# Designing an antibody against a RelE/ParE family toxin

The target is a bacterial RelE/ParE family toxin from a type II toxin-antitoxin system: MKYKILRTDKAEEQLREIIFYIADDSGDIDIALGYLDKIETAINRLQEFPESGSVPRYSILKKQGYRVVIVERHLVFYKINEADKLVIIYAIVDGRREYRNLI

The starting antibody Fv, with its heavy chain (HC) and light chain (LC) each numbered sequentially: VH: QVQLQQSGPELVRPGVSVKISCKGSGHIYKRELTHWVRQSHVKSLEWIGVIEAHYRYMNYNQRFKGKATMTVDKSSSTAYLELARLTSEDSAIYYCSRRRYSDGAPFAYWGQGTTLTVSS VL: DIMLTQSPLSLPVSLGDQASISCRSSQGLLNSDGNNNLEWYLQKPGQSPKLLIYKASNLYSGVPDRFSGSGSGTDFILKISRVEAEDLGVYYCFQSLGLQPTFGGGTKLEIK

Folding the sequences together gives this model.
């Protein structure tokens, strides 16, 4: 049985910002859209393998029930609602920056 | 088999604005890009800009900043180009073109063109 | 802006001739993905442009294989092995490297 993927408005805006940055930095929107495909592919795998993500680096995030998928240099933070068979994407952030306040 | 239908020809006075539409035959795919291009006898083909419908990424040719405004309505599969403060130098055929992001071949579909004539 | 210079401006041919059209760029068109971001379009009288070639050498779906594209760096060529009447019109190259895409000035393929 597949889990349903939901994404918060915050995660959507963070993803939008990543796409804009890559498009402007590379000068090529197709490079940014290719990166979007990598992120969405990783997220979509959570439909069948919701527990495949890693444990967060910071113990506070672990205690809050977050899991993480790493896509190149970005971290996709999510939680599993087992009762409703939901995977909820809460944040997508640059793993090289201080991101605890962005989740 | 994607079809792009543009709004009809426009004859307008200088100083007004016009809004040209470009309607697709289906829904706008995520990662589809709408480009706007104009063609005049003097300057041939000029790229105006590109808009991505889902995240609203936009990139304008510097020469058209302040002149052109691109928008999109995903529910009607329609992209719009608004041109402001028209002068006779804006008289041209305006085309929309759509392409899908792909590692393979792009889908490059063109509208039939919208002739804009700005009378003196 | 990256300037694209096409030559010749006009190319008179007989049907069945081979034709070559040149596009020269003011700088290299190689993208970070390893592709040359150059496209070729044909515009027939009274019609919108149609895509022929993308990424310098890839034939777009439905385009006859008598069309081919080649080149790298700053110099690109479109070839037609045997010109047919439906090939007549104006050919444009187009580059999409960076934030300011540009077109070439066009090459008119016409009957002698």
């Amino acid at each position: 049985m597949k889990y349903k993927i939901l994404r918060t408005d915050k995660a959507e805006e963070q993803l939008r910002e990543i796409i804009f940055y890559i498009a402007d930095d590379s000068g090529d929107i197709d490079i940014a859209l290719g990166y979007l495909d990598k992120i969405e592919t990783a997220i979509n795998r959570l439909q069948e393998f919701p527990e495949s993500g890693s444990v967060p680096r910071y113990s506070i995030l672990k205690k809050q029930g977050y899991r993480v998928v790493i896509v190149e240099r970005h971290l996709v933070f999510y939680k599993i609602n087992e009762a409703d068979k939901l995977v909820i994407i809460y944040a997508i952030v640059d793993g090289r920056r201080e991101y605890r306040n962005l989740i | 088999q994607v079809q792009l239908q543009q709004s009809g020809p426009e004859l307008v006075r200088p100083g007004v604005s016009v809004k040209i539409s470009c309607k697709g035959s289906g829904h706008i795919y995520k990662r589809e890009l709408t480009h706007w291009v104009r063609q005049s006898h003097v300057k041939s083909l000029e790229w105006i800009g590109v808009i991505e419908a889902h995240y609203r990424y936009m990139n304008y040719n510097q020469r058209f900043k302040g002149k052109a405004t691109m928008t999109v309505d995903k529910s009607s599969s329609t992209a719009y180009l608004e041109l402001a403060r028209l002068t006779s130098e804006d008289s041209a055929i305006y085309y929309c073109s759509r392409r899908r992001y792909s590692d393979g071949a792009p889908f490059a579909y063109w509208g039939q063109g919208t002739t804009l004539t700005v009378s003196s | 802006d990256i300037m694209l210079t096409q030559s010749p401006l006009s190319l008179p041919v007989s049907l069945g001739d081979q034709a070559s059209i040149s596009c020269r760029s003011s700088q290299g068109l190689l993208n970070s993905d390893g592709n040359n971001n150059l496209e070729w379009y044909l515009q027939k009288p009274g019609q919108s442009p149609k895509l022929l070639i993308y990424k310098a050498s890839n034939l777009y779906s439905g385009v006859p294989d008598r069309f081919s594209g080649s080149g790298s760096g700053t110099d690109f060529i479109l070839k037609i092995s045997r010109v047919e009447a439906e090939d007549l019109g104006v050919y444009y190259c187009f580059q999409s490297l960076g934030l300011q895409p540009t077109f070439g000035g066009g090459t008119k393929l016409e009957i002698k």

All structures and binding effects described here are computed predictions, not laboratory measurements.

## Round 1: LC L97F

LC L97, in CDR-L3, has no steady contact with the target. Changing it to phenylalanine is expected to enhance affinity, so the change is kept.

The ring packs against target G27, probably because glycine leaves the backbone exposed to a flat side chain. The pose also shifts: HC Y55 gains a hydrogen bond to target D37, while salt bridges to target E40 drop out.

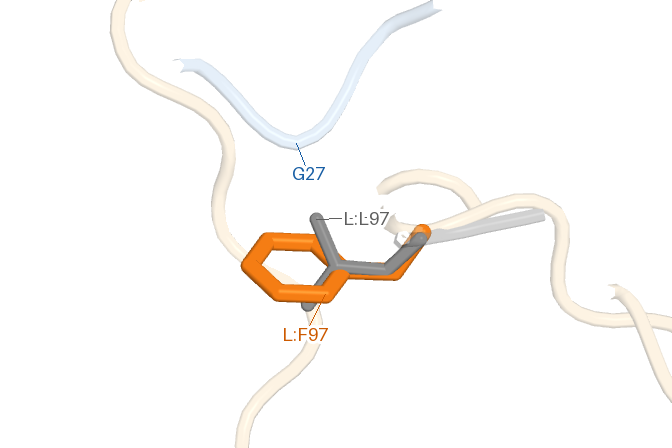
LC L97F beside target G27, with the old binder laid onto the new pose, the old side chain gray, the new one orange and the target blue. Only one of the repeated predictions is pictured each time, with dashes for its possible hydrogen bonds; the description keeps to bonds found in a majority of the models.

## Round 2: HC Y57F

This change removes the hydroxyl from a CDR-H2 tyrosine resting on target I19, F20 and I29. The variant is predicted to bind better and becomes the best design so far.

Phenylalanine keeps the same partners. All are hydrophobic, so a ring without a polar tip probably suits them better.

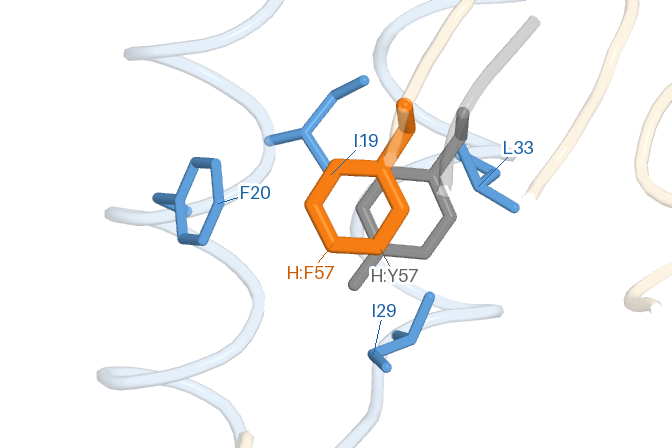
HC Y57F among target I19, F20, I29 and L33.

## Round 3: LC S32P

Proline replaces a CDR-L1 serine that lies against target S26 and forms a backbone hydrogen bond with it. Predicted binding is far worse.

Proline still touches S26, but the hydrogen bond is gone, and LC N31 loses its packing on target G27 and D28. Proline's rigid ring and missing backbone NH probably suit this loop poorly.

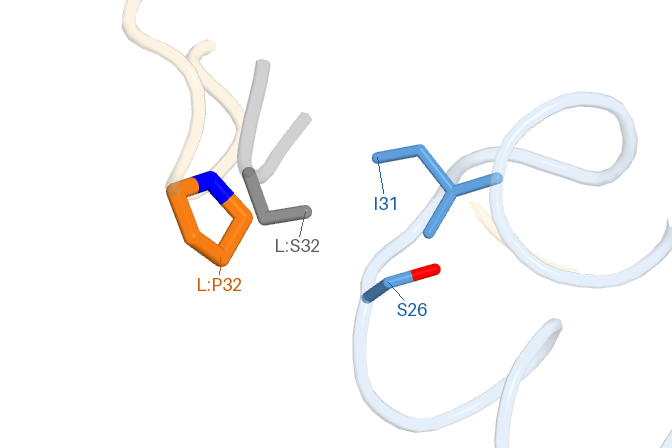
LC S32P near target S26 and I31.

## Round 4: HC F57M, LC G98D and LC L99G

HC F57 covers target I19, F20 and I29. In CDR-L3, LC G98 bonds backbone to backbone with target G27, and LC L99 lies against target F20, A23 and D24. Together, the changes are expected to reduce affinity sharply.

In the shifted pose, methionine keeps the ring's partners and adds target L33, but the new LC residues only graze the target. Lost CDR-L3 anchoring is a plausible cause, though no change is tested alone.

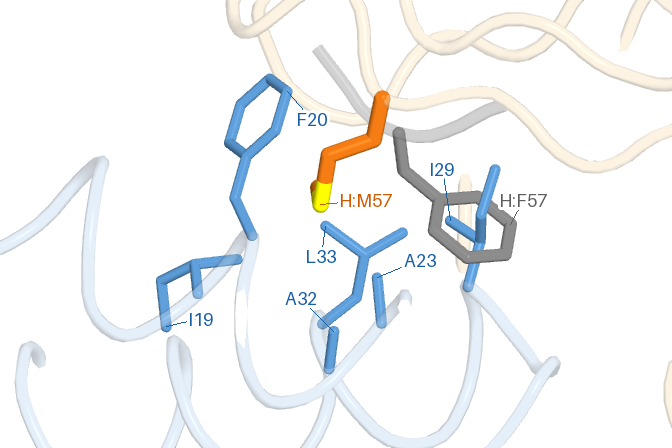
HC F57M near target I19, F20, I29 and L33, with the old binder laid onto the new pose.

## Round 5: LC N31R, LC D33P and LC L99I

In CDR-L1, LC N31 hydrogen-bonds to target D28 and, like LC D33, touches target I31. LC L99 meets target F20, A23 and D24. By the model, this variant is far less likely to bind.

No reliable pose emerges. A long arginine and a rigid proline might disturb CDR-L1, but there are no contacts to confirm it.

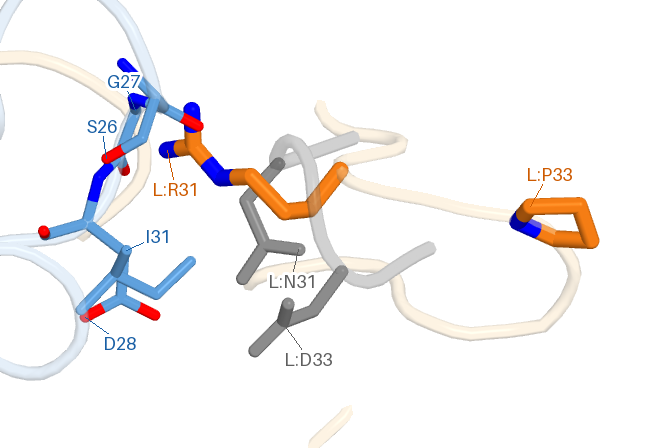
LC N31R and LC D33P near target G27, D28 and I31, with the variant laid onto the earlier pose.

## Round 6: HC L33S

A CDR-H1 leucine that touches target I29 becomes a small, polar serine. This is expected to hurt badly.

Serine finds no steady partner, and nearby HC R31 loses its contacts with target D30 and L33. Removing hydrophobic bulk with nothing to compensate probably loosens this region.

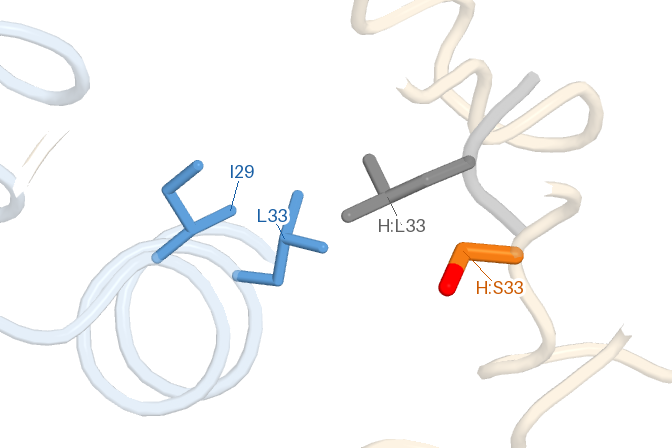
HC L33S near target I29 and L33.

## Round 7: HC R31K

HC R31, in CDR-H1, forms salt bridges with target D30 and D37 and packs along the helix between them. With lysine, predicted binding is about the same, and arginine stays.

Lysine keeps the bridge to target D37 and the packing on target L33 but gives up D30. This suggests that the link to D30 is dispensable while the others hold.

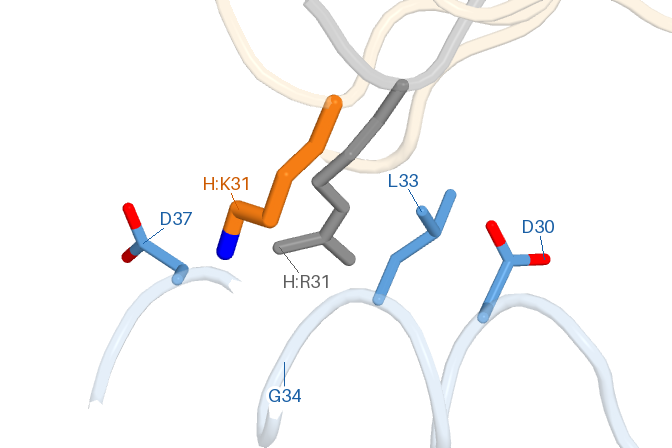
HC R31K beside target D30, L33, G34 and D37.

## Round 8: HC L33I, HC Y55N and LC N37H

HC L33 touches target I29. HC Y55, in CDR-H2, rests on target L36 and hydrogen-bonds to D37 and E40, while LC N37, in CDR-L1, bonds to target G27 and D28. The combination is predicted to bind far worse.

The model cannot place the antibody with confidence. Losing the tyrosine ring may matter, but the effects cannot be separated.

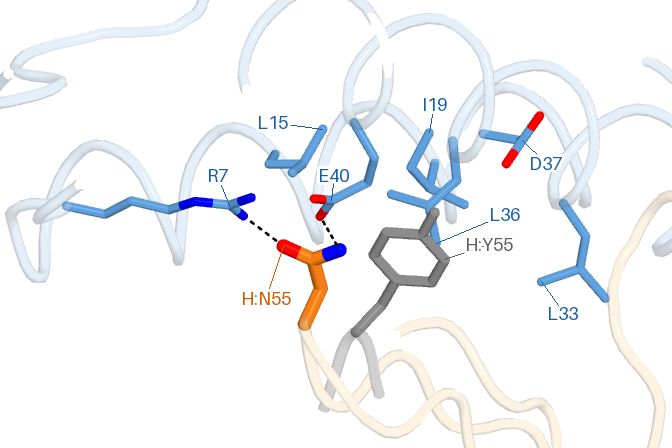
HC Y55N near target L33, L36, D37 and E40.

## Round 9: HC K30R

Arginine replaces the CDR-H1 lysine that forms a salt bridge with target E40. The change is expected to reduce affinity.

Arginine only brushes target D37, and the bridge disappears. Keeping the charge apparently is not enough when the side chain finds no acidic partner.

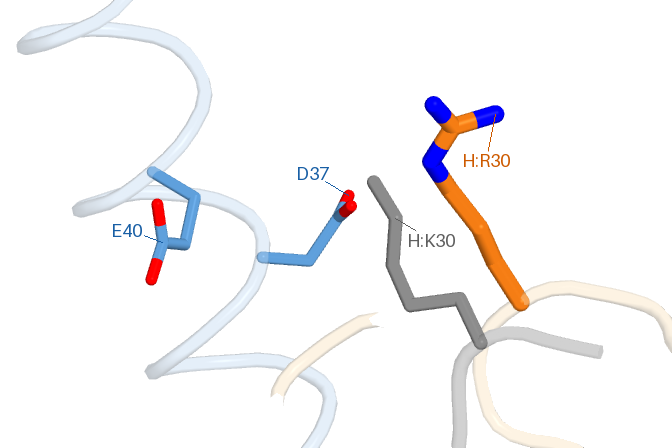
HC K30R near target D37 and E40.

## Round 10: HC R31T, HC Y55W and LC G98H

HC R31 pairs with target D30 and D37, HC Y55 lies on target L36 and E40, and LC G98 bonds to the backbone of target G27. The model makes this variant much less likely to bind.

Its pose is uncertain. Threonine removes a charge facing an acidic patch, and the other changes add bulk, so any of them could contribute.

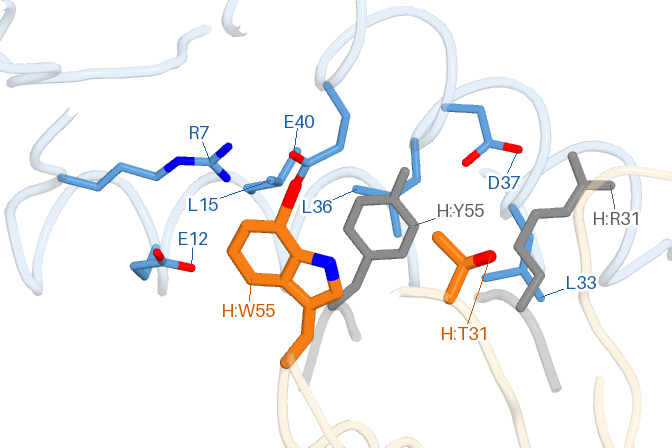
HC Y55W and HC R31T near target L33, L36, D37 and E40.

## Round 11: HC Y55D

Here only the tyrosine contacting target L36, D37 and E40 changes, becoming aspartate. Predicted affinity falls steeply.

Aspartate merely grazes target R16, and HC R31 trades target D30 for E40. A short, negative side chain is probably a poor substitute for a ring beside a leucine and acidic residues.

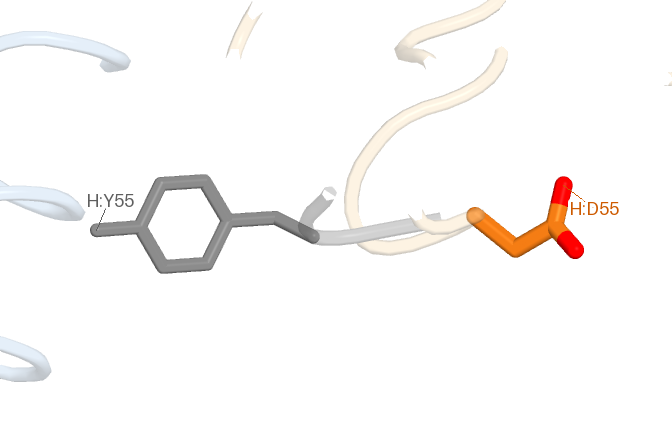
HC Y55D, with the old binder laid onto the new pose.

## Round 12: HC L33H, HC Y55W and LC F97S

HC L33 packs against target I29, HC Y55 against target L36 and E40, and LC F97 against target G27. Replacing all three is expected to hurt greatly.

There is no dependable pose to explain why. Both variants with HC Y55W fare poorly, but neither isolates tryptophan.

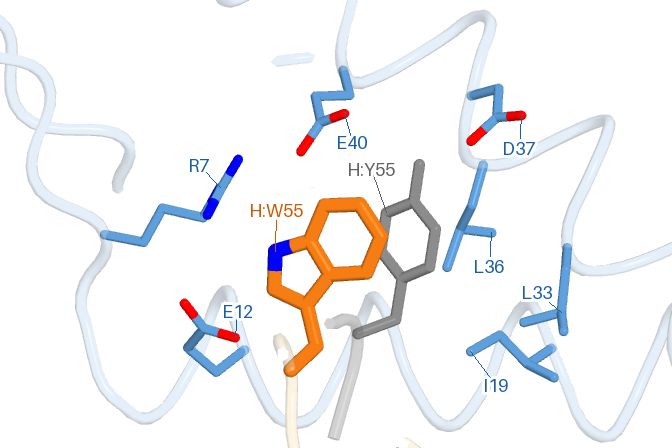
HC Y55W near target I19, L36, D37 and E40, with the variant laid onto the earlier pose.

## Round 13: HC F57I

Isoleucine replaces the ring lying on target I19, F20 and I29. This variant is predicted to bind much worse.

It reaches I19 and F20 but not I29. Hydrophobicity alone seems insufficient here, and the shorter, branched side chain probably cannot fill the space as a ring does.

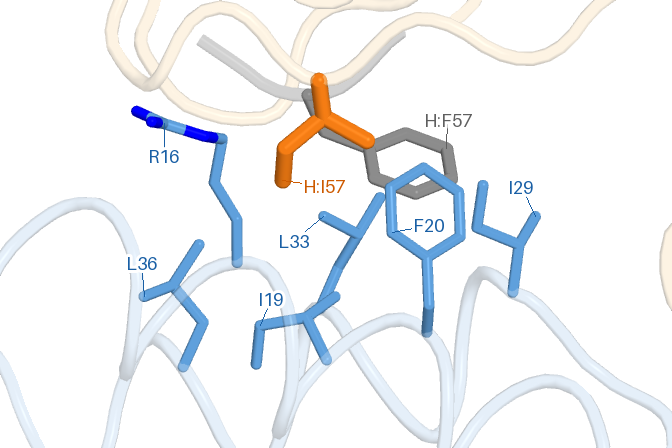
HC F57I among target R16, I19, F20 and I29.

## Round 14: LC L99H

The leucine against target F20, A23 and D24 becomes histidine. By the model, the variant is less likely to bind.

Histidine gains hydrogen bonding to D24 but loses A23. Meanwhile, CDR-L1 lets go of target I31, and LC D33 comes close to the like-charged target D28. These costs may outweigh the new bonds.

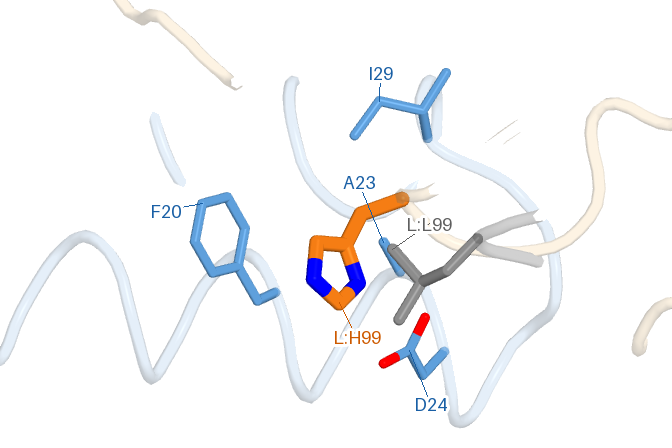
LC L99H beside target F20, A23, D24 and I29.

## Round 15: HC M58I, LC F97N and LC L99Y

HC M58, in CDR-H2, only skims target F20. LC F97 covers target G27, and LC L99 meets target F20, A23 and D24. A large drop in affinity is predicted.

Isoleucine makes no steady contact, asparagine still reaches G27, and tyrosine misses A23, as histidine does. That hints at a preference for leucine at LC 99, though the modest contact losses do not explain so large a drop.

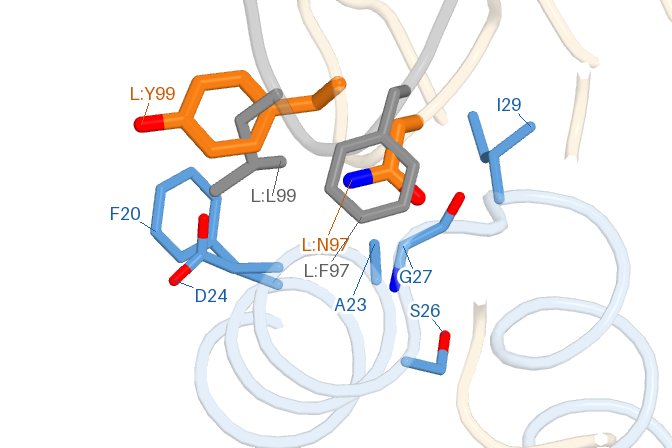
LC L99Y and LC F97N near target F20, A23, D24 and G27.

## Round 16: HC L33T, HC E52I and LC P101H

HC L33 rests on target I29, HC E52 in CDR-H2 scarcely reaches target L33, and LC P101 in CDR-L3 has no steady contact. These changes are expected to enhance affinity, and all three join the best design so far.

Isoleucine packs against target L33, while threonine and histidine touch the target only lightly. HC Y55 gains target I19, L33 and a backbone hydrogen bond with R16, giving up its bond to D37, and HC F57 leaves target I29. Replacing a charge beside a hydrophobic patch plausibly helps, but no single change can take the credit.

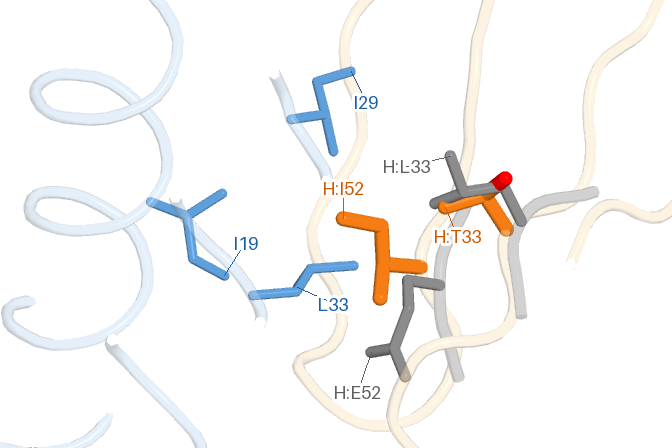
HC E52I and HC L33T near target I19, I29 and L33.

## Round 17: HC K30R

This change returns on the updated design, where HC K30 still pairs with target E40. Little difference in affinity is expected, and lysine stays.

This time arginine forms a salt bridge with target D37 and rests against E40. The substitute bridge may explain why it avoids the penalty of round 9.

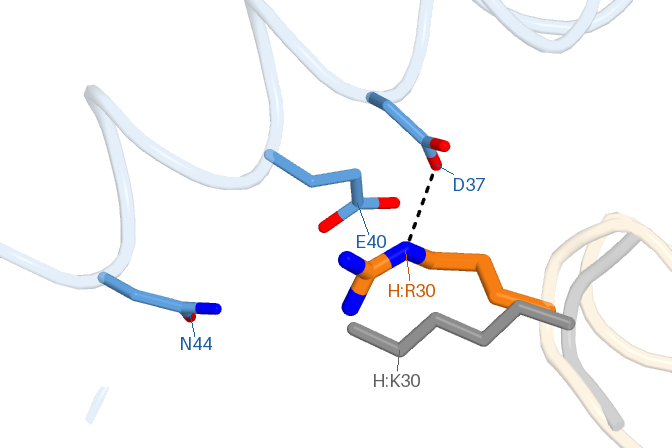
HC K30R beside target D37, E40 and N44.

## Round 18: HC Y101L, LC D33E and LC N37L

HC Y101, in CDR-H3, touches target D30, LC D33 touches target I31, and LC N37 hydrogen-bonds to target G27 and D28. Predicted binding is essentially unchanged, and the changes are not kept.

HC L101 and LC E33 retain the old partners, while LC L37 trades hydrogen bonds for packing on target D28. These positions seem tolerant, although opposing effects could be cancelling.

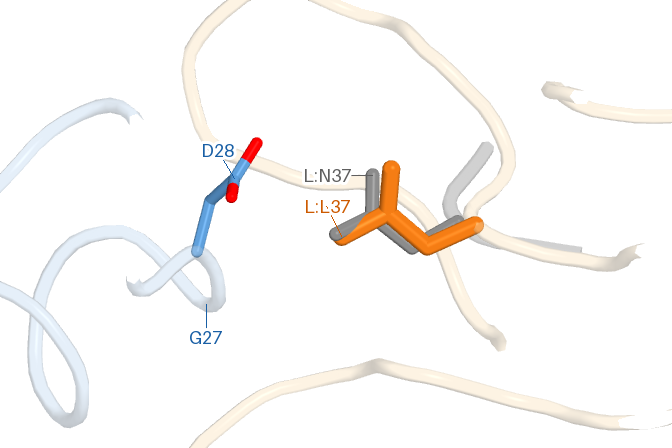
LC N37L beside target G27 and D28.

## The final design

The best design overall comes from round 16: VH: QVQLQQSGPELVRPGVSVKISCKGSGHIYKRETTHWVRQSHVKSLEWIGVIIAHYRFMNYNQRFKGKATMTVDKSSSTAYLELARLTSEDSAIYYCSRRRYSDGAPFAYWGQGTTLTVSS VL: DIMLTQSPLSLPVSLGDQASISCRSSQGLLNSDGNNNLEWYLQKPGQSPKLLIYKASNLYSGVPDRFSGSGSGTDFILKISRVEAEDLGVYYCFQSFGLQHTFGGGTKLEIK

It carries LC L97F, LC P101H, HC L33T, HC E52I and HC Y57F. It is predicted to bind far better than the start, with a confidently modelled interface.

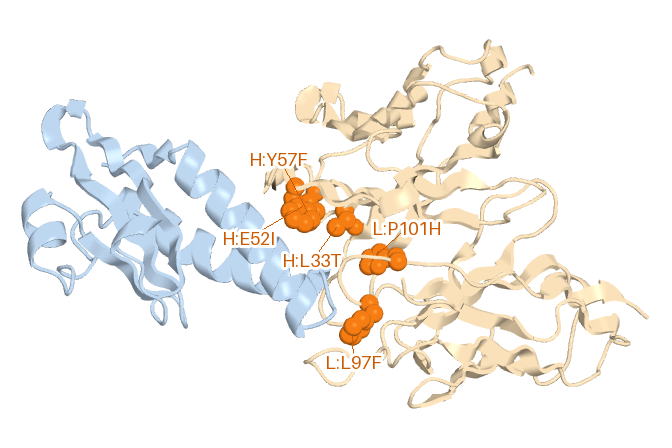
The final complex, with the target pale blue, the binder pale orange and the side chains that differ from the start as orange spheres.

## What this target wants

The predictions favor hydrophobic cover for the target's helices: tyrosine at HC 55 over target I19, L33 and L36, phenylalanine at HC 57 over target I19 and F20, and leucine at LC 99 reaching target A23. Isoleucine at HC 52 extends that cover as part of a favorable combination.

At the acidic edge, they favor positive side chains at HC 30 and HC 31 that can reach target E40 or D37. Around target S26 to D28, they favor a ring at LC 97, backbone hydrogen bonds from LC S32 and LC G98, and a retained LC N31.

The model argues against proline at LC 32, aspartate at HC 55, isoleucine at HC 57, histidine at LC 99 and a lone change to serine at HC 33. Even a swap that preserves charge or hydrophobicity can lower predicted affinity if the new side chain misses its partner.